Researcher: Which surface does this nanobody cover on its target, a STAS/SEC14 domain-containing protein from Nitrospira?

The target sequence is: MSYNLKVIPISEFLRSDVTGVVDLKASRELLKGLIEICAKENLDRILIDGREASSSASTVDVWTLANDLGTLGLSRDYRVAVLNRPKDDFDRMAFLELCATNRGYQLRAFRGFEEAFTWLTAGDEVGE

The starting nanobody is: EVQLVESGGGLVQAGGSLRLSCVASGITVSKRALAWYRQPPGNERDWVATISRKFTFYADSVKGRFTVSRDNAKNTLYLQMNSLEPEDTATYYCWDAETRIWGQGTLVTVSS

Co-folded model of the target and the binder:
């Protein structure tokens, strides 16, 4: 798996472009790495653009990832938007959203860049 | 609960102006990231503009012609549309990012 990182000055969120096939192990590594960069750069908003990616994660893998979010360093103050285009990949990330939301995390699945971007700019800085 | 109600649509001639309103209840407009979308006949919804506490953004096709704003006292989001073209004909919707709620829409028809 490969990814590209870029900080977007418009809303001061971290953008990651993901391509290829992503499994549970890769998902953990990606999230942990992005959270570490956010901590270093004093950011708390992440956009994961996976419109050119697909997932091999199972339903159990998605539950496992949701259970690991805190261990990976995700704080409930963070917002993570995940962008997917194919229906199956979007549905998988919508399930991750449900699992994450049940644990108090702000992670959401989107099909459109502008919806994700609008949501990431919602509110003000950390500490609403 | 949360409701968004658009109004101000209608028939207008090309080159004209129109102001759309989105009256919100159940949320505070000044504290939200809100967006305008439009759906041309027979097409998908297209993003038009976003307003948040710090930022305002526009689709390239409407930059310089459309302006989004808020009236906090009336809890209302506005879309001022100038220099209208027939291609702007669409149903216009407001959208609240936090709740993902859409308004019912207001139809704008731009005639030659």
């Amino acid at each position: 798996m490969s990814y590209n990182l870029k900080v977007i000055p418009i809303s001061e969120f971290l953008r990651s472009d993901v391509t290829g096939v992503v499994d549970l192990k890769a998902s953990r590594e990606l999230l942990k790495g992005l959270i570490e960069i956010c901590a270093k750069e004093n950011l708390d908003r992440i956009l994961i653009d996976g419109r050119e990616a697909s997932s091999s994660a199972s339903t159990v893998d998605v539950w496992t990832l949701a259970n690991d979010l805190g261990t990976l360093g995700l704080s409930r103050d963070y917002r993570v938007a995940v962008l997917n285009r194919p229906k199956d990949d979007f549905d998988r990330m919508a399930f991750l959203e449900l699992c994450a939301t049940n644990r108090g995390y702000q992670l959401r699945a989107f099909r459109g860049f502008e919806e994700a971007f609008t949501w990431l700019t919602a509110g003000d800085e950390v500490g609403e | 609960e949360v409701q968004l109600v658009e109004s101000g649509g209608g028939l207008v001639q090309a080159g004209g102006s129109l102001r759309l309103s989105c009256v919100a209840s159940g949320i505070t407009v000044s504290k939200r990231a809100l967006a305008w979308y439009r759906q041309p006949p027979g097409n998908e919804r297209d993003w038009v503009a976003t307003i948040s506490r710090k930022f305002t953004f526009y689709a390239d096709s409407v930059k310089g012609r459309f302006t989004v704003s808020r009236d906090n006292a009336k809890n209302t989001l506005y879309l001022q549309m100038n220099s209208l073209e027939p291609e702007d004909t669409a149903t216009y919707y407001c959208w609240d990012a936090e709740t993902r709620i859409w308004g019912q829409g207001t139809l704008v028809t731009v005639s030659s």

Modeller: Mainly a helix near the target's C-terminus, from E114 to T121, plus a charged patch formed by R79, E97 and R108. The binder's W47, T50, F57, W95 and A97 lie against the helix, while its E98 and R100 form salt bridges with the patch. Numbering is sequential along each chain, not by an antibody scheme. Every structure and binding outcome here is a computed prediction, not a measurement.

Researcher: What is the expected effect of S30R in the binder's CDR1?

Modeller: Probably unchanged binding. Neither serine nor the longer arginine makes a steady contact with the target, so the starting sequence remains the working design.

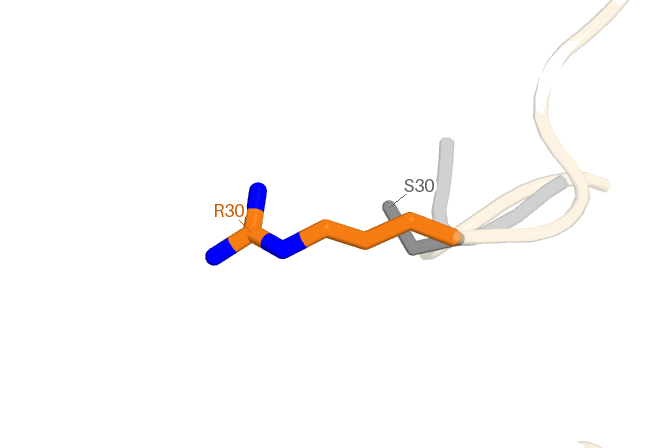
S30R, with no target residue near enough to draw; close-ups show old side chains in gray, new ones in orange and target residues in blue. Each close-up shows one of several predicted models, with close polar atoms joined by dashes; the discussion ignores those that don't recur across predictions.

Researcher: Is R100L, in CDR3, favourable or unfavourable?

Modeller: Strongly unfavourable, by prediction. Arginine forms a salt bridge with target E97 and rests against target R108 despite their like charges. Leucine cannot make that bridge, which may be why the mutant has no reliable docked position.

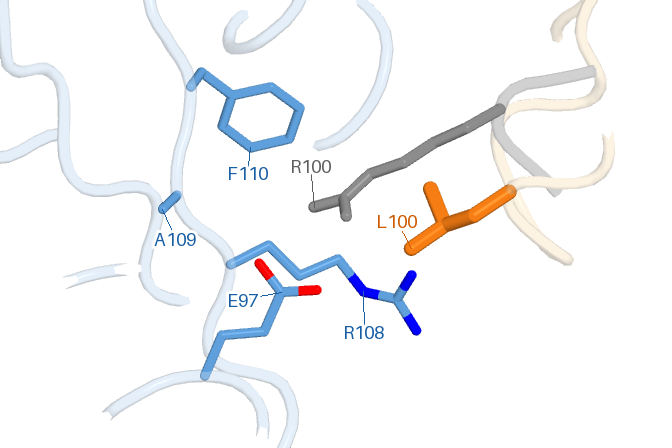
R100L beside target E97, R108, A109 and F110.

Researcher: Is binding gained or reduced with R53Y in CDR2?

Modeller: Reduced, in the model. Arginine only grazes target D124, and tyrosine finds no lasting partner. So small a difference in contacts doesn't explain the drop.

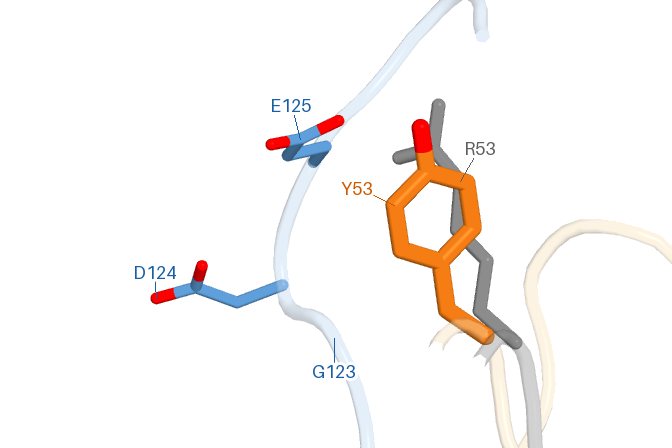
R53Y near target G123, D124 and E125.

Researcher: Which way does binding move with A97S in CDR3?

Modeller: Upward: predicted binding improves, and this becomes the working design. Like alanine, serine sits against target T118 and W119 and hydrogen-bonds through its backbone to target R108. Binder W47 also gains contact with target F117. The added hydroxyl has no evident partner, so the cause of the gain is uncertain.

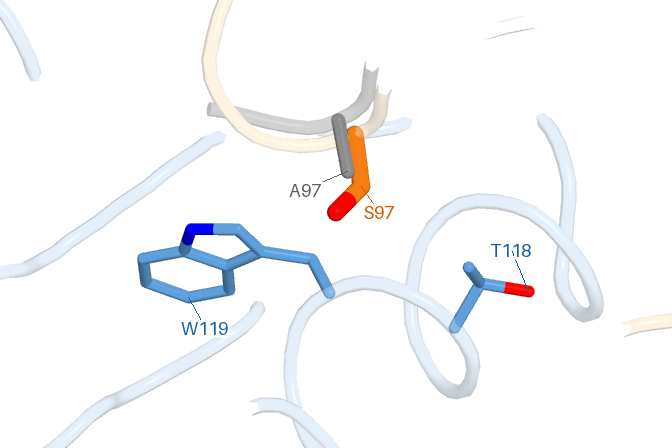
A97S against target T118 and W119.

Researcher: Would T50S in CDR2 be a step backward?

Modeller: No, the prediction is more like standing still. Serine keeps threonine's hydrogen bond and packing with target T118 but loses target F117. The pose shifts, with binder W47 also leaving F117 and binder S52 gaining a hydrogen bond to target T121. The methyl group seems dispensable, though the working design keeps threonine.

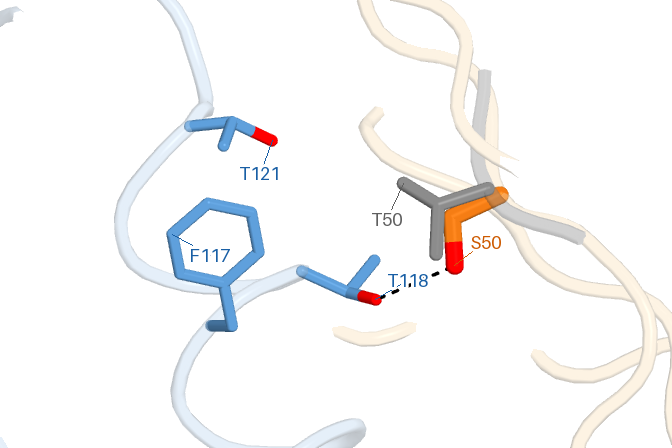
T50S with target F117, T118 and T121.

Researcher: What should we expect from S97Y?

Modeller: Probably much weaker binding. Serine fits against target T118 and W119, whereas the tyrosine mutant yields no dependable pose. The ring may be too big for a site that takes alanine or serine.

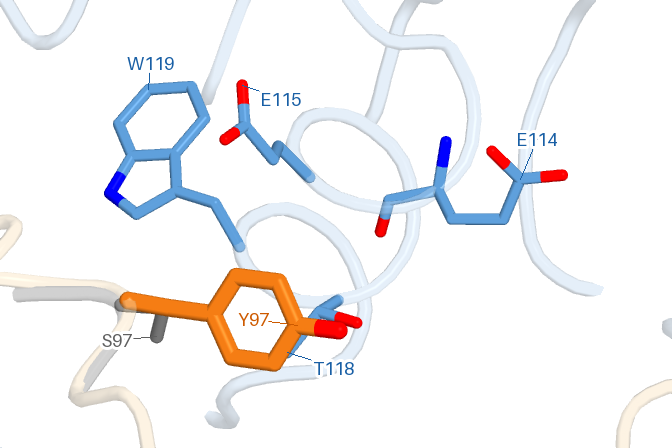
S97Y laid onto the earlier design's pose, with target E114, E115, T118 and W119.

Researcher: Does R53N count as favourable or unfavourable?

Modeller: Neither; it looks neutral in the model and isn't adopted. In the working design, arginine now packs and forms a salt bridge with target E125, while asparagine only brushes target G123 and D124. That bridge apparently contributes little.

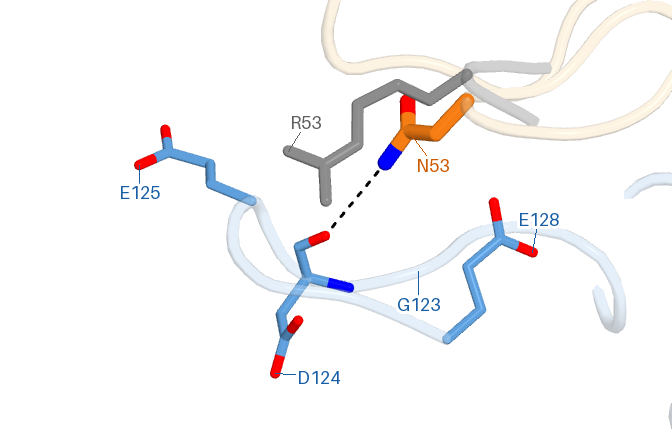
R53N near target G123, D124, E125 and E128.

Researcher: Do we gain or lose binding with W95K in CDR3?

Modeller: We lose a great deal, by prediction. Tryptophan lies against target E115 and T118, and the lysine mutant cannot be placed with confidence. A charge that could pair with E115 seems a poor substitute for the broad ring.

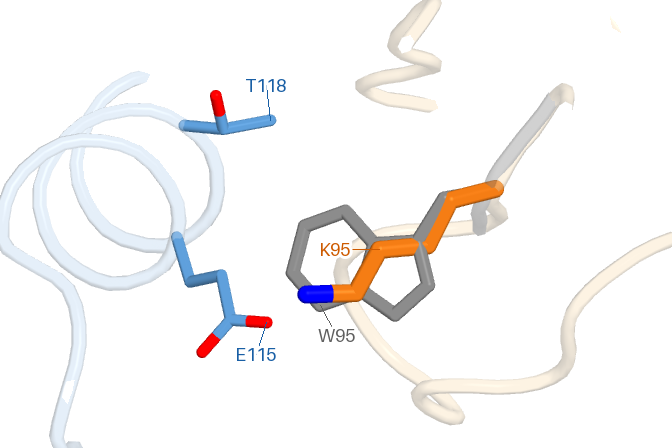
W95K overlaid on the earlier design's pose, with target E115 and T118.

Researcher: In which direction does F57Y, in CDR2, take binding?

Modeller: Neither direction, as modelled, so phenylalanine stays. It touches target V7, I8, F117 and T121, whereas tyrosine keeps only F117. The pose shifts and binder W47 loses F117, yet the thinner contact has no clear cost.

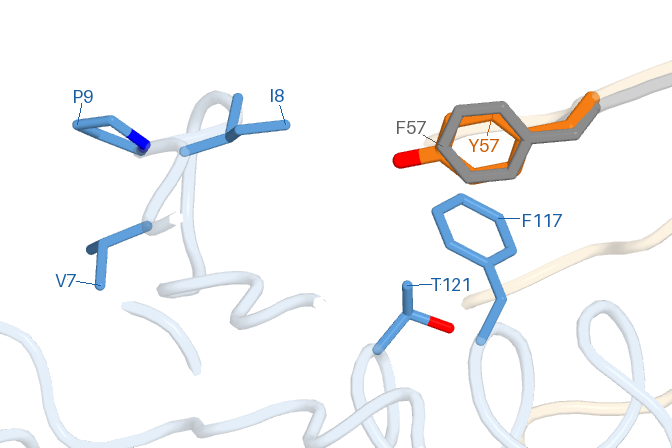
F57Y with target V7, I8, P9, F117 and T121.

Researcher: Would R100L be a setback now that S97 is in place?

Modeller: Yes, predicted binding worsens sharply. Arginine's bridge to target E97 and its packing against target R108 again give way to an uncertain pose. S97 does not make up for them.

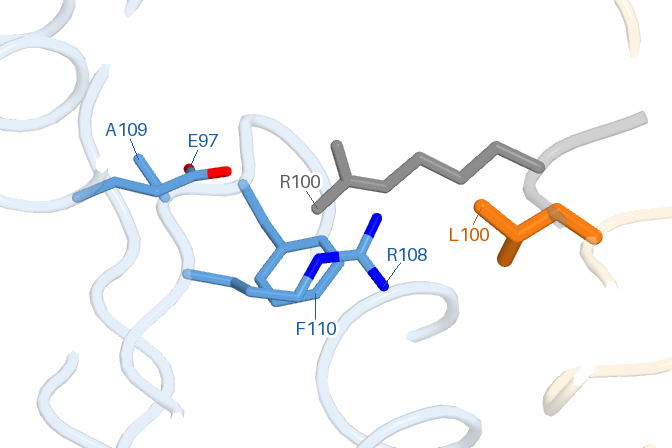
R100L with target E97, R108, A109 and F110.

Researcher: What is the expected outcome of F55V in CDR2?

Modeller: Probably improved binding, and the change joins A97S in the working design. Phenylalanine lies against the charged target E12, while valine meets target I10, plausibly a better match between two aliphatic side chains. Binder W47 loses target F117, so that contact looks inessential.

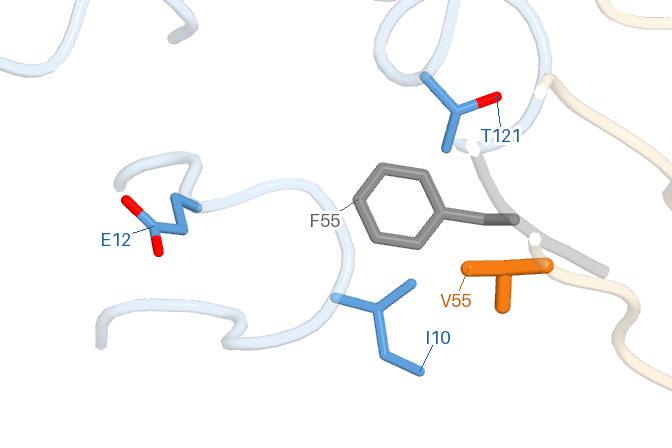
F55V near target I10, E12 and T121.

Researcher: Is R100F favourable for binding?

Modeller: No, it is predicted to be very unfavourable, with no trustworthy pose. A ring could in principle replace arginine's packing against target R108, but not its bridge to target E97. Together with leucine, this suggests the positive charge matters.

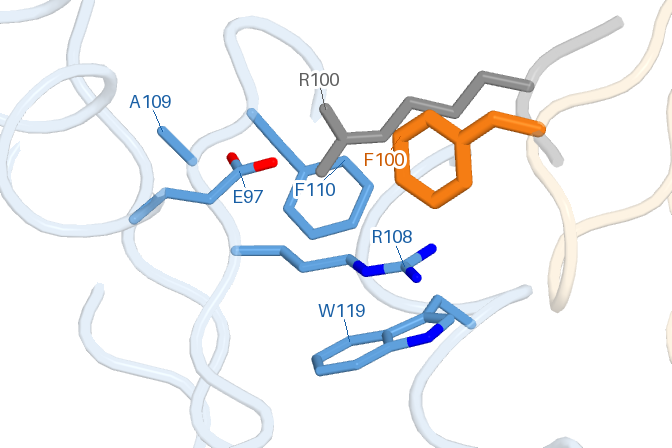
R100F with target E97, R108, A109, F110 and W119.

Researcher: Is binding gained or reduced with S97A, alongside V55?

Modeller: Greatly reduced, in the prediction. Alanine keeps the same contacts with target R108, T118 and W119, and binder R100 gains a hydrogen bond to the backbone of target A109. However, binder V55 and F57 both lose target I10. Serine may subtly influence how the whole binder sits, though its own contacts don't show how.

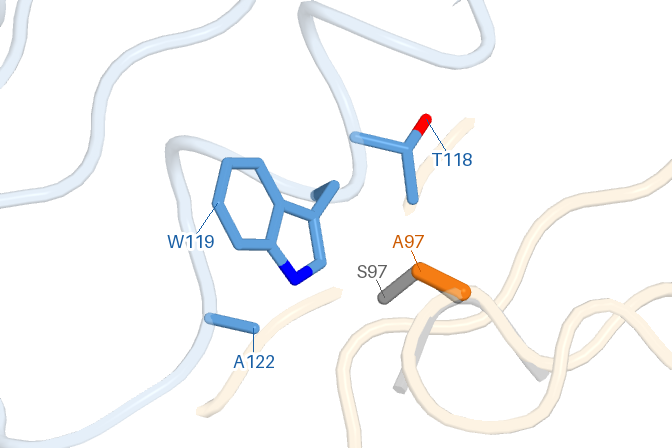
S97A against target T118, W119 and A122.

Researcher: Which way does S30R move binding in this working design?

Modeller: No shift is predicted, and serine stays. It now skims target E125 and E128, but arginine forms no steady contact with either, despite its opposite charge.

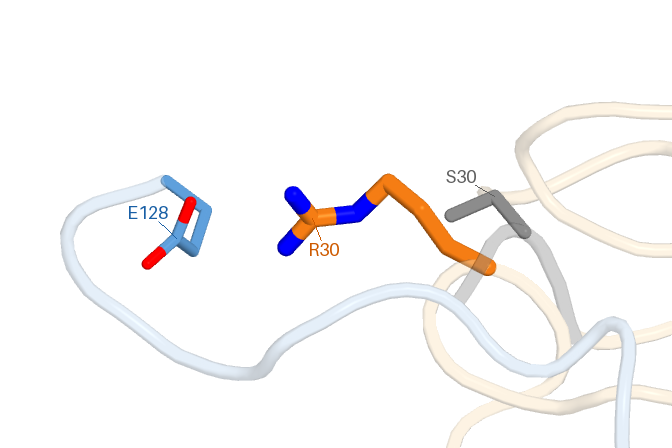
S30R near target E128.

Researcher: Would L34R in CDR1 be a step backward?

Modeller: Yes, a large one in the model. Both side chains only graze target T118. Binder V55 and F57 lose target I10, while binder R53 meets target G123 and approaches the like charge of target R45. This position usually points into a nanobody's core, so a buried charge may disturb the loops.

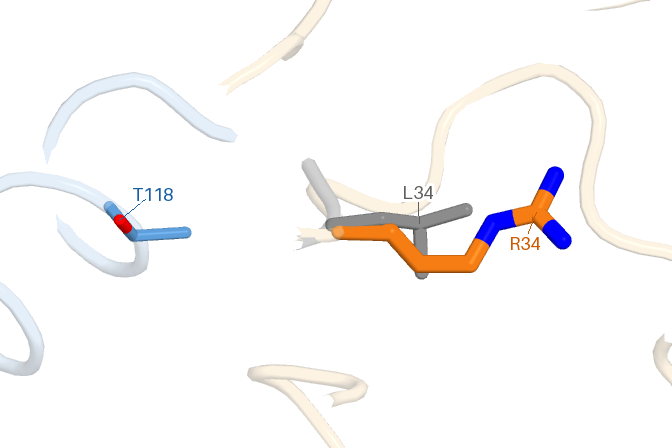
L34R near target T118.

Researcher: What do you expect from F57P?

Modeller: Probably unchanged binding, so it isn't carried forward. Phenylalanine touches target I10 and F117, and proline keeps just F117. Binder V55 also moves from I10 to F117. An aromatic ring seems unnecessary here, and losing I10 is not always costly.

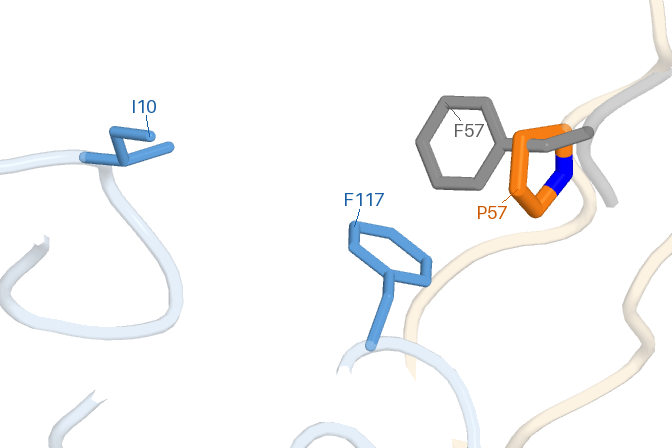
F57P with target I10 and F117.

Researcher: Is S30D favourable or unfavourable?

Modeller: Unfavourable, as computed. Aspartate loses serine's faint contact with target E125 and E128. Binder V55 leaves target I10, although binder R53 gains a salt bridge with target D124. Since arginine is tolerated at position 30, repulsion from the target's acidic tail is a plausible cause.

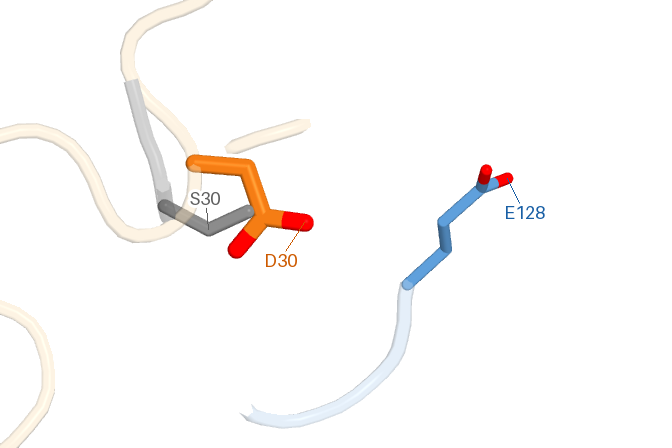
S30D near target E128.

Researcher: Does W95F gain or reduce binding?

Modeller: It reduces predicted binding severely. Tryptophan covers target E115 and T118, but the phenylalanine mutant has no well-defined pose. Aromatic character alone seems insufficient; the larger indole may be needed.

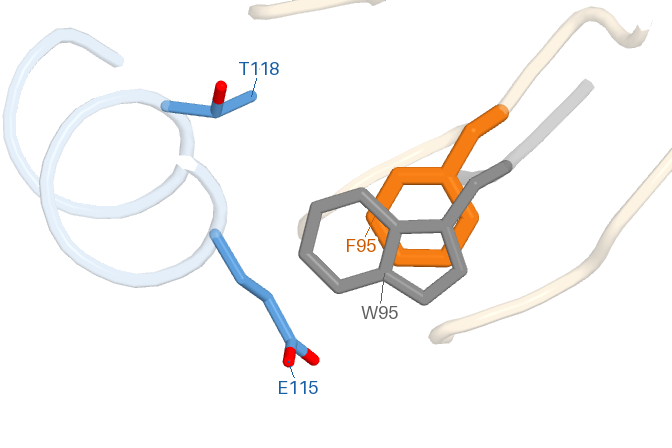
W95F beside target E115 and T118.

Researcher: Where does binding go with R53Y, given S97 and V55?

Modeller: Downward: predicted binding deteriorates steeply. Arginine lies against target E125 and E128, tyrosine against E125 and V126, and binder V55 loses target I10. Asparagine was tolerated earlier, so the bulky ring is a likelier culprit than the lost charge.

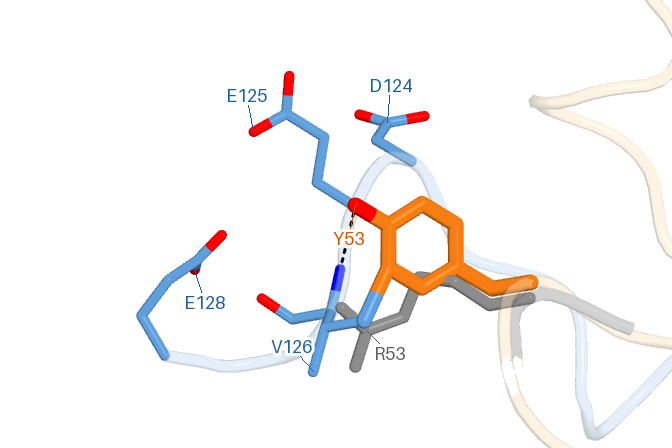
R53Y with target D124, E125, V126 and E128.

Researcher: Which design comes out best overall?

Modeller: The one carrying A97S and F55V, which has a confidently modelled interface and is predicted to bind far better than the start.

Its sequence is: EVQLVESGGGLVQAGGSLRLSCVASGITVSKRALAWYRQPPGNERDWVATISRKVTFYADSVKGRFTVSRDNAKNTLYLQMNSLEPEDTATYYCWDSETRIWGQGTLVTVSS

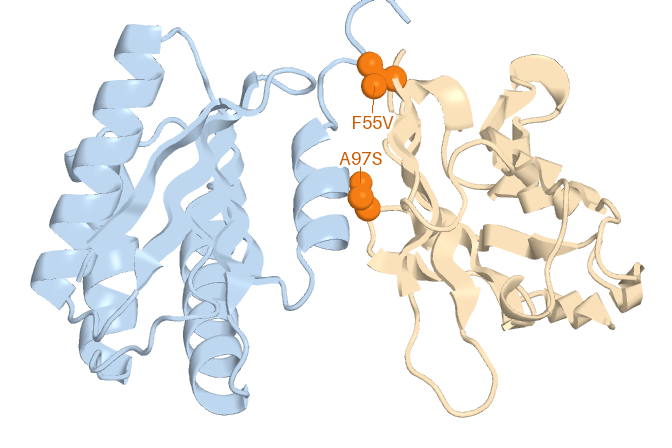
The final complex, with the target in pale blue, the binder in pale orange and the side chains that differ from the start as orange spheres.

Researcher: So what does this target want from a binder?

Modeller: The predictions favour a close fit along the target helix, anchored at the charged patch. On the binder, that means tryptophan at 95 against target E115 and T118, serine at 97 against target T118 and W119, and arginine at 100 reaching target E97. Valine is preferred to phenylalanine at 55, near target I10.

Binder E98 bridges target R79 and R108, while binder A33, Y37 and W47 line the helix, though none of these is tested by a change. Position 50 accepts threonine or serine, both hydrogen-bonding to target T118. Position 57 accepts phenylalanine, tyrosine or proline, all touching target F117.

The predictions argue against lysine or phenylalanine at binder position 95, tyrosine or a return to alanine at 97, and leucine or phenylalanine at 100. They also disfavour arginine at 34, tyrosine at 53 and aspartate at 30, beside the target's acidic tail.